# Fitting a helical minibinder to a Brevibacillus DUF3116 protein

This site asks a binder to cover greasy side chains without stranding charged ones. On the target, a DUF3116 family protein from Brevibacillus, tyrosines and phenylalanines lie among arginines and a lysine, which need water or polar partners.

Target sequence: MSLDYFDQIIKRLSREDLTVLEILRDRQATLAKSSMSMDKLQHESEMSRALLRKTVYRLNANYFIESEANNRNQSYFLTSYGDQALTKIKEIEGGI

Starting binder, 75 residues: EEEEESEEEKELKKELKRYRPEAKADFKKMDKLQAKLRKAEEEGDGPGLEKVEKELKEVAPALNKRWDIVEELLD

The two are predicted to dock like this:
Amino acid sequence: MSLDYFDQIIKRLSREDLTVLEILRDRQATLAKSSMSMDKLQHESEMSRALLRKTVYRLNANYFIESEANNRNQSYFLTSYGDQALTKIKEIEGGI
Amino acid sequence: EEEEESEEEKELKKELKRYRPEAKADFKKMDKLQAKLRKAEEEGDGPGLEKVEKELKEVAPALNKRWDIVEELLD
């Protein structure tokens, strides 16, 4: 019996999802104070705005990232579960 | 127009907002269960392993179902 239910959900993460999570981790956007704006994420990911928005919304709704609601400019930071997902994916792909 | 949030996008954000607290709670519960699992494995606690597996079976389907729901909303 598989006890690795977290692995089941992280296998659903797309390449776009992983790109956003990696950017957040690389920039140490792991706290509200260090969160990254949508504009910065778009610039660094080189994704279209529509694709990025969909990706960020998916990650946020599933709690891989948190939102920081400052004004109309939303910014995001990595949760511990987003960090764990990255670490686990790299292990599966023979990485970390 | 593409630069501003559409009415559909505003409604989408509202609906997605409902799921974030549920996802957080389920992840926190799973985190606790994984810690219990590691402890039971280290101690050779067969009954403890069975209990944790039962609880995980209740949490894990919720995570996957929520992913499906969110994917459909984004579709």

Every structure and outcome here is an unverified prediction from a model, not a measurement.

The binder presents two helices. The first runs from the target's R53 and Y57 to its F6 and Y81. The second sets binder W67 among target I9, R12, L13, R58, N62 and F64. Each round edits the incumbent, the best design so far. Swapped positions always belong to the binder.

## Round 1: E to S at position 9, A to Q at 23, R to E at 66

This variant is predicted to be a much weaker binder than the starting design, which remains the incumbent. Binder E9 forms a salt bridge with target R53 and a hydrogen bond with Y57; short, neutral serine keeps neither, a plausible cost. Binder Q23 gains a hydrogen bond to the target's A61 backbone, while position 66 loses its faint contacts.

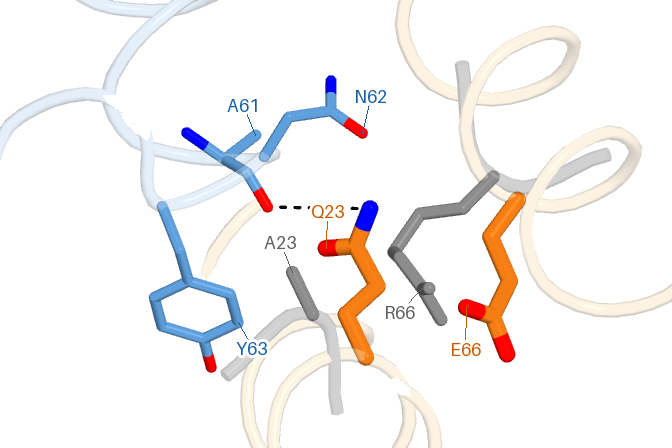
A to Q at 23 and R to E at 66 near target A61, N62 and Y63, with old side chains gray, new ones orange and target residues blue. Only one of the repeated predictions is pictured each time, with dashes for its possible hydrogen bonds; only those that persist from model to model count as bonds in the text.

## Round 2: F to W at position 27, W to L at 67, V to Y at 70

These swaps give a far worse binder in the model. On the first helix, W27 trades target Y63 for I9 and a hydrogen bond to the N62 backbone. On the second, L67 retains only target R12 and N62, and Y70 loses R58. Leucine probably underfills the tryptophan's space, though no swap is tested alone.

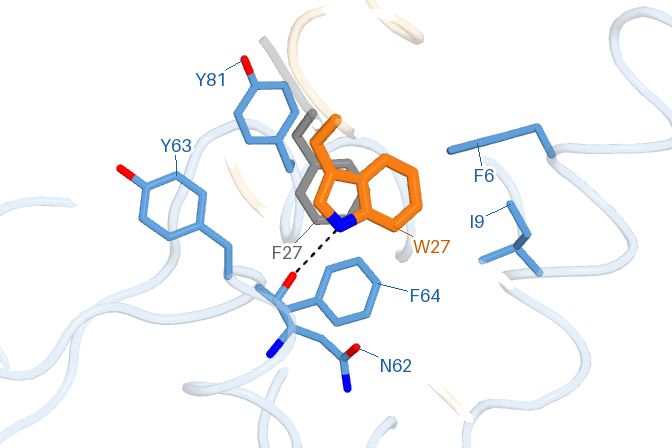
F to W at 27 with target F6, I9, N62, Y63, F64 and Y81.

## Round 3: F to V at position 27, V to R at 70, E to L at 71

Predicted binding worsens sharply. The binder shifts on the target, and its smaller V27 no longer reaches target F6 or F64. Binder R70 trades nonpolar contacts for a hydrogen bond to target N62, and uncharged L71 cannot keep the salt bridge to target R58.

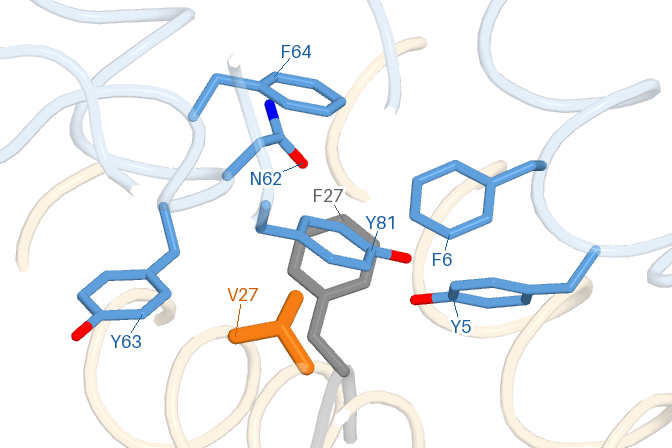
F to V at 27 with target Y5, F6, N62, Y63, F64 and Y81.

## Round 4: R to K at position 20, L to T at 37, L to H at 74

Computed binding to the target is much lower. Binder K20 replaces a hydrogen bond to target N60 with a salt bridge to E66, and position 37 stays clear of the interface. At the second helix's end, L74 lies against target K54, Y57 and R58. The more polar histidine loses R58, which may contribute.

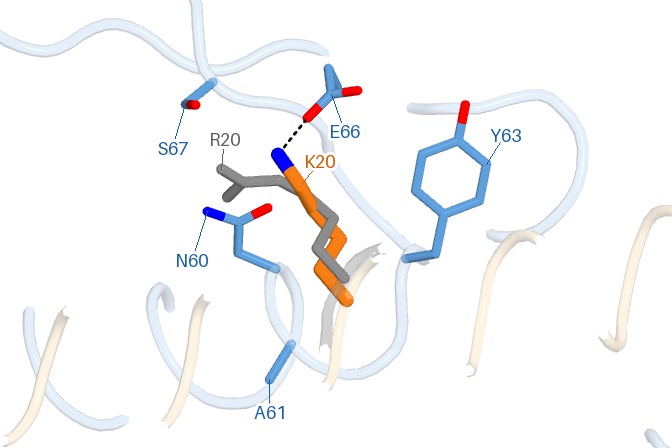
R to K at 20 with target N60, A61, Y63, E66 and S67.

## Round 5: F to Y at position 27, E to I at 53, L to E at 74

The model flags a possible large affinity loss. Binder Y27 loses target F6 and Y63, and I53 only grazes target L3 and Y5. Binder E74 bridges to target R58 but leaves K54 and Y57, while binder E71 loses its own bridge to R58. One charge pair seems merely to replace another.

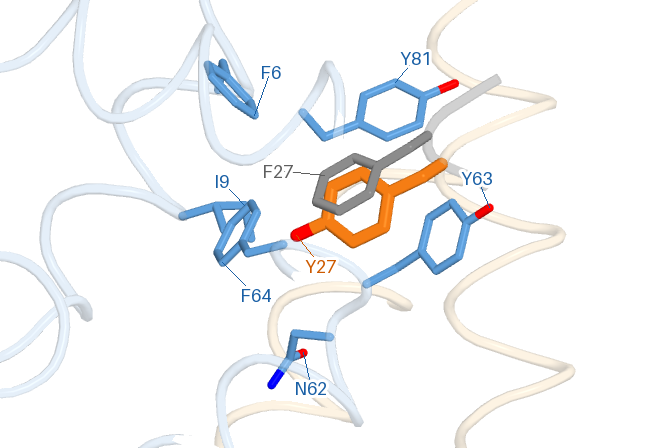
F to Y at 27 with target F6, I9, N62, Y63, F64 and Y81.

## Round 6: E to D at position 2, K to R at 24, M to R at 30

These swaps should leave an about equally good binder, according to the model, so the incumbent stays. Position 2 remains free. Binder R24 adds a hydrogen bond to target Y63, and R30 adds bonds to target D4 and Q84. Exposed polar bonds may do little more than replace bonds to water.

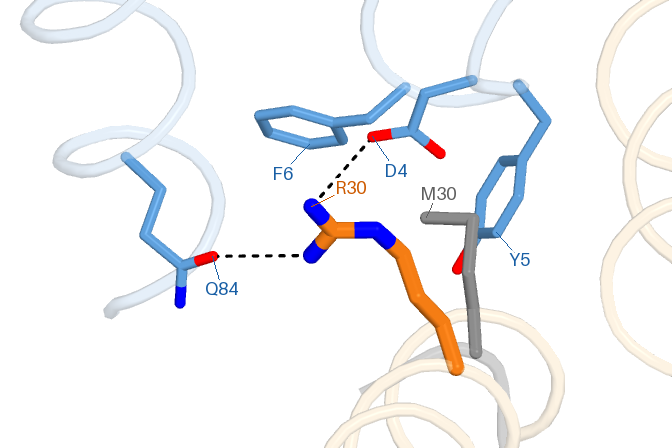
M to R at 30 with target D4, Y5, F6 and Q84.

## Round 7: E to K at position 15, R to K at 20, K to R at 28

This variant is predicted to be the stronger binder and becomes the incumbent, with all three swaps. Binder K15 is off the interface, and R28, like the lysine before it, only brushes target Y81. Binder K20 gains a salt bridge to target E66 and a backbone-to-backbone hydrogen bond with A61. It is the likeliest contributor, although it also features in round 4's losing combination.

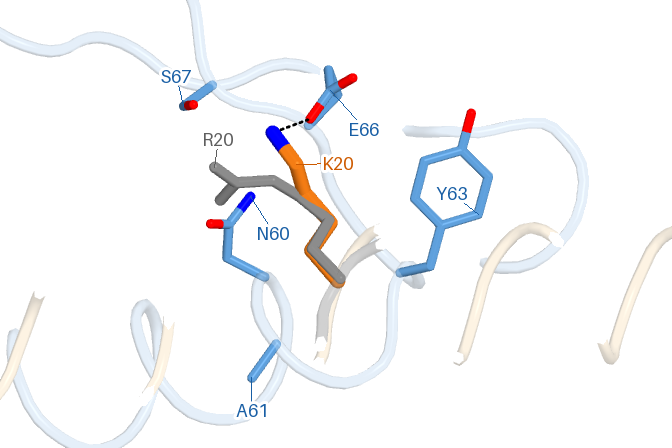
R to K at 20 with target N60, A61, Y63, E66 and S67.

## Round 8: L to A at position 12, E to Q at 41, R to Q at 66

The prediction is a much worse binder. In the incumbent, L12 rests against target Y57, which alanine is too short to reach. Binder Q66 gains a hydrogen bond to the target's A61 backbone, and position 41 touches nothing. Uncovering the tyrosine is a plausible cost, as is binder E71's lost bridge to target R58.

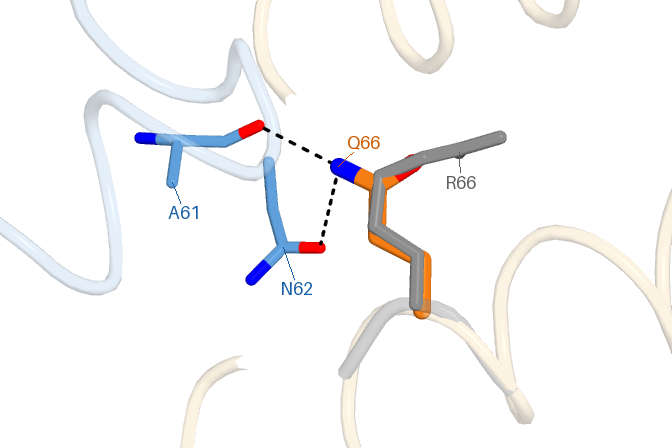
R to Q at 66 with target A61 and N62.

## Round 9: K to A at position 20, F to R at 27, L to V at 37

Modelled binding worsens. Binder A20 keeps the backbone bond to target A61 but loses the E66 salt bridge. Binder R27 brings charge among the target's rings and loses F6 and Y63, while position 37 gives up a faint touch on target S2. Either of the first two changes could be responsible.

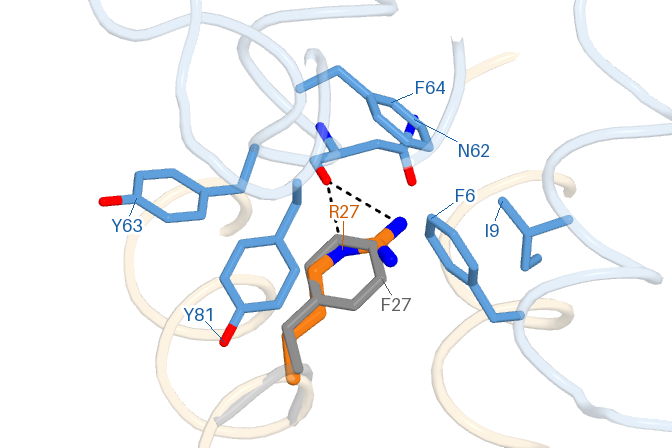
F to R at 27 with target F6, I9, N62, Y63, F64 and Y81.

## Round 10: D to S at position 31

Predicted binding is steady, and the swap is not kept. Binder D31 hydrogen-bonds to target Y81, whereas serine hardly reaches it. That bond appears dispensable.

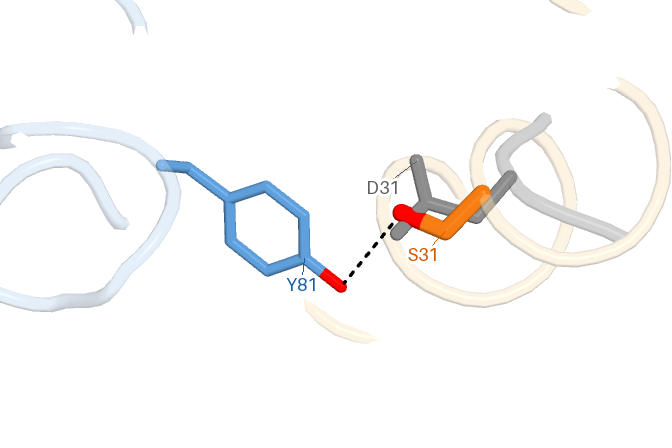
D to S at 31 with target Y81.

## Round 11: E to W at position 2

The model flags little or no change in affinity, and the incumbent stands. In the binder's opening loop, glutamate only skims target R72, and tryptophan finds no lasting partner. A large ring presumably needs a surface to cover before it can help.

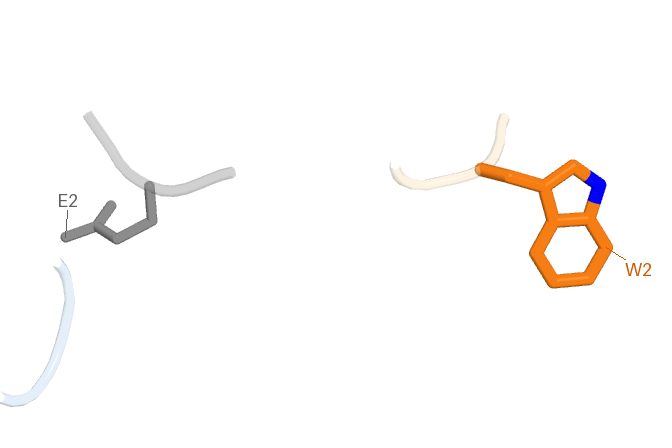
E to W at 2, with the old binder laid onto the new pose and no target residue close enough to draw.

## Round 12: F to I at position 27, L to H at 37, L to Q at 74

These swaps are expected to leave a far weaker binder. Of phenylalanine's four aromatic partners, I27 keeps only target Y81. Binder Q74 hydrogen-bonds to target R58 and the K54 backbone but leaves Y57, and H37 makes no contact. Nonpolar cover shrinks at two places, which probably outweighs the new bonds.

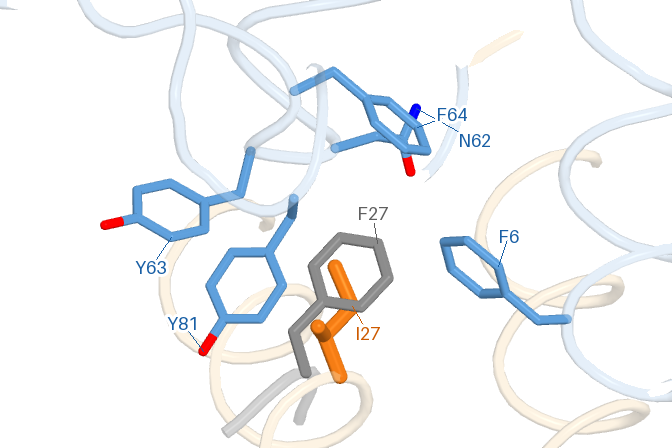
F to I at 27 with target F6, N62, Y63, F64 and Y81.

## Round 13: F to L at position 27, P to K at 47, A to I at 60

This variant is the stronger binder by prediction, and all three swaps enter the incumbent. Binder L27 keeps target Y63 and Y81, trading F6 and F64 for Y5. On the second helix, I60 reaches target L3 as well as Y5, while position 47 stays off the interface. Binder Q34, E53 and L63 also engage this end of the target. Fuller cover there may explain the gain, but no single swap can be credited.

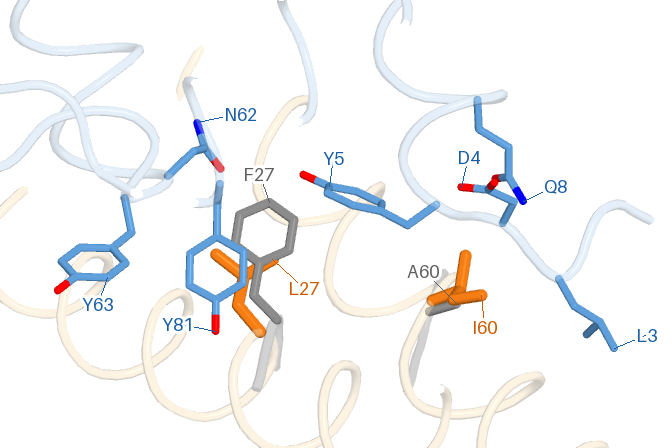
F to L at 27 and A to I at 60 with target L3, D4, Y5, Q8, N62, Y63 and Y81.

## Round 14: E to M at position 9, V to A at 70, L to Y at 74

The model gives a far worse binder. Its M9 still lies against target R53 and Y57 but, like serine earlier, lacks glutamate's polar bonds. Binder A70 loses target A61, and Y74 loses target Y57. Each could contribute.

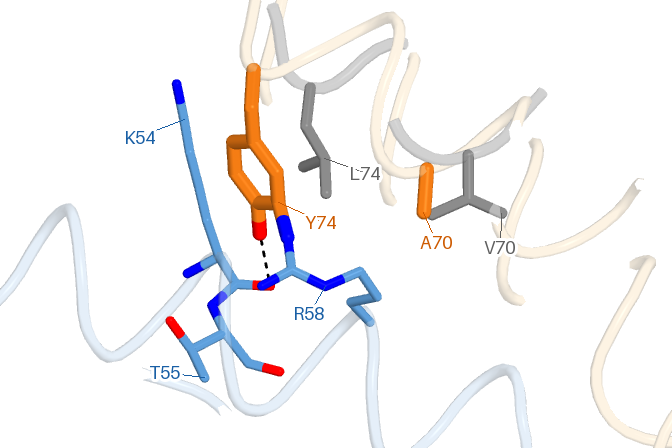
L to Y at 74 and V to A at 70 with target K54, T55 and R58, the old binder laid onto the new pose.

## Round 15: L to T at position 27

Predicted binding worsens greatly, this time from a single swap. Threonine keeps target Y63 and Y81 but loses Y5, as does binder N64. The position seems to need more nonpolar reach than this short, polar side chain offers.

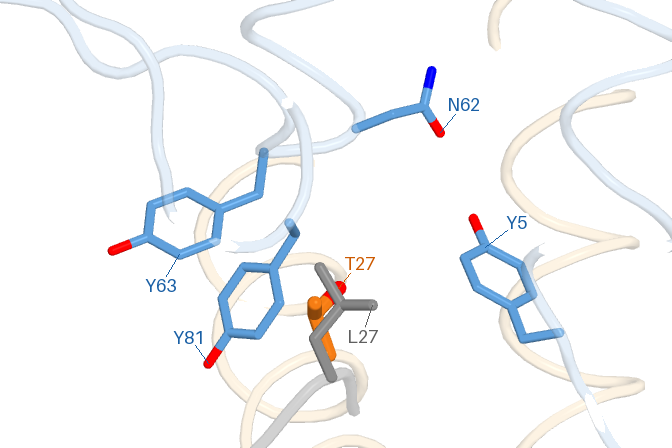
L to T at 27 with target Y5, N62, Y63 and Y81.

## Round 16: K to F at position 20, L to F at 74, D to L at 75

Computed binding is much lower. Binder F20 still touches target N60, Y63 and E66 but loses the salt bridge and the A61 backbone bond. Binder F74 loses target Y57, suggesting that being hydrophobic is not enough there. Terminal position 75 remains free.

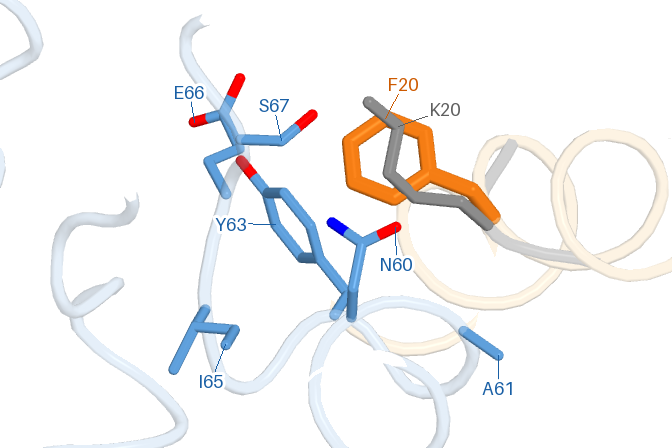
K to F at 20 with target N60, A61, Y63, I65, E66 and S67.

## Round 17: D to V at position 68

The flag is for essentially unchanged predicted affinity, so aspartate stays. Valine gives up the salt bridge to target R12, and binder E71 loses its bridge to that arginine too. These charge pairs apparently add little.

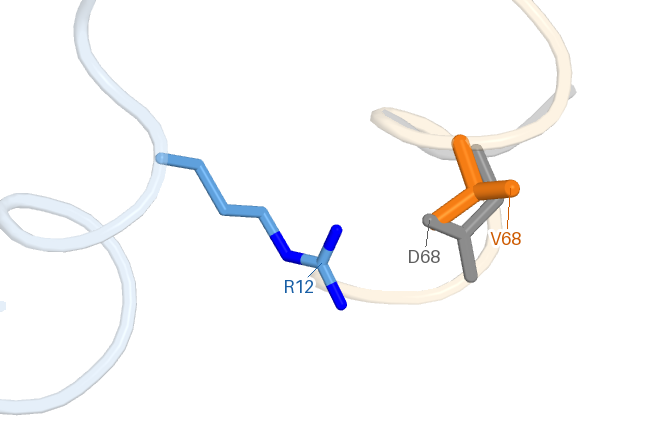
D to V at 68 with target R12.

## Round 18: M to Q at position 30

Swapping in glutamine is predicted to leave a stronger binder, the new incumbent. Both side chains rest against target Y5, so the direct contact does not explain the gain. Nearby, binder L27 reaches target F6, and binder Q34 and I60 reach target D4, although some contacts elsewhere lapse. A slightly different seating may be responsible.

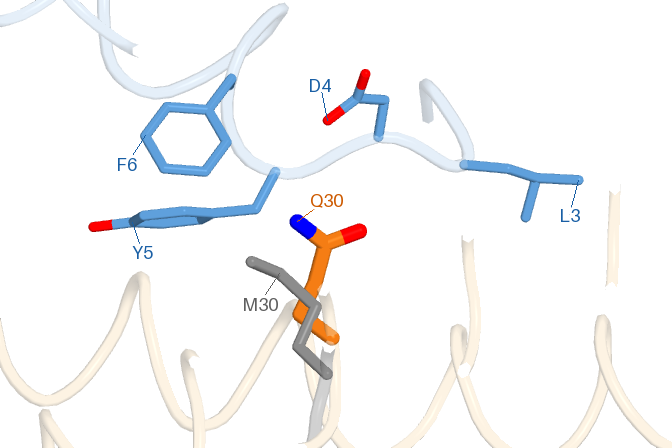
M to Q at 30 with target L3, D4, Y5 and F6.

## What this target wants

The best design overall carries the swaps of rounds 7, 13 and 18. It is predicted to bind far better than the start, with a confidently modelled interface.

Final binder: EEEEESEEEKELKKKLKRYKPEAKADLRKQDKLQAKLRKAEEEGDGKGLEKVEKELKEVIPALNKRWDIVEELLD

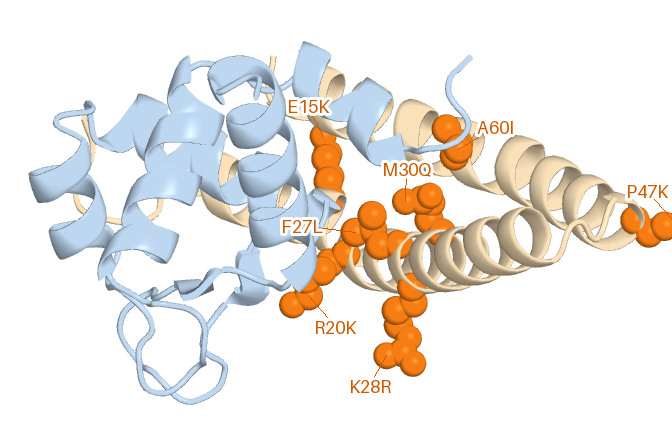
The final complex, with the target pale blue, the binder pale orange and side chains that differ from the start as orange spheres.

The predictions favor nonpolar cover from the binder: leucine at 27 among target Y5, F6, Y63 and Y81, isoleucine at 60 over L3 and Y5, tryptophan at 67 between I9 and R58, valine at 70 against A61, and leucines at 12 and 74 against Y57. They also favor glutamate at 9 facing target R53, lysine at 20 facing target E66, and glutamine at 30. Only positions 27 and 30 have single swaps behind these preferences; the rest are inferred from combinations.

The predictions argue against a short polar residue at 27, losing the charge at 9 or 20, and replacing L74, where every substitute belongs to a much weaker modelled binder. Polar bonds from binder positions 31 and 68 look optional, and bulk at position 2 brings no predicted benefit.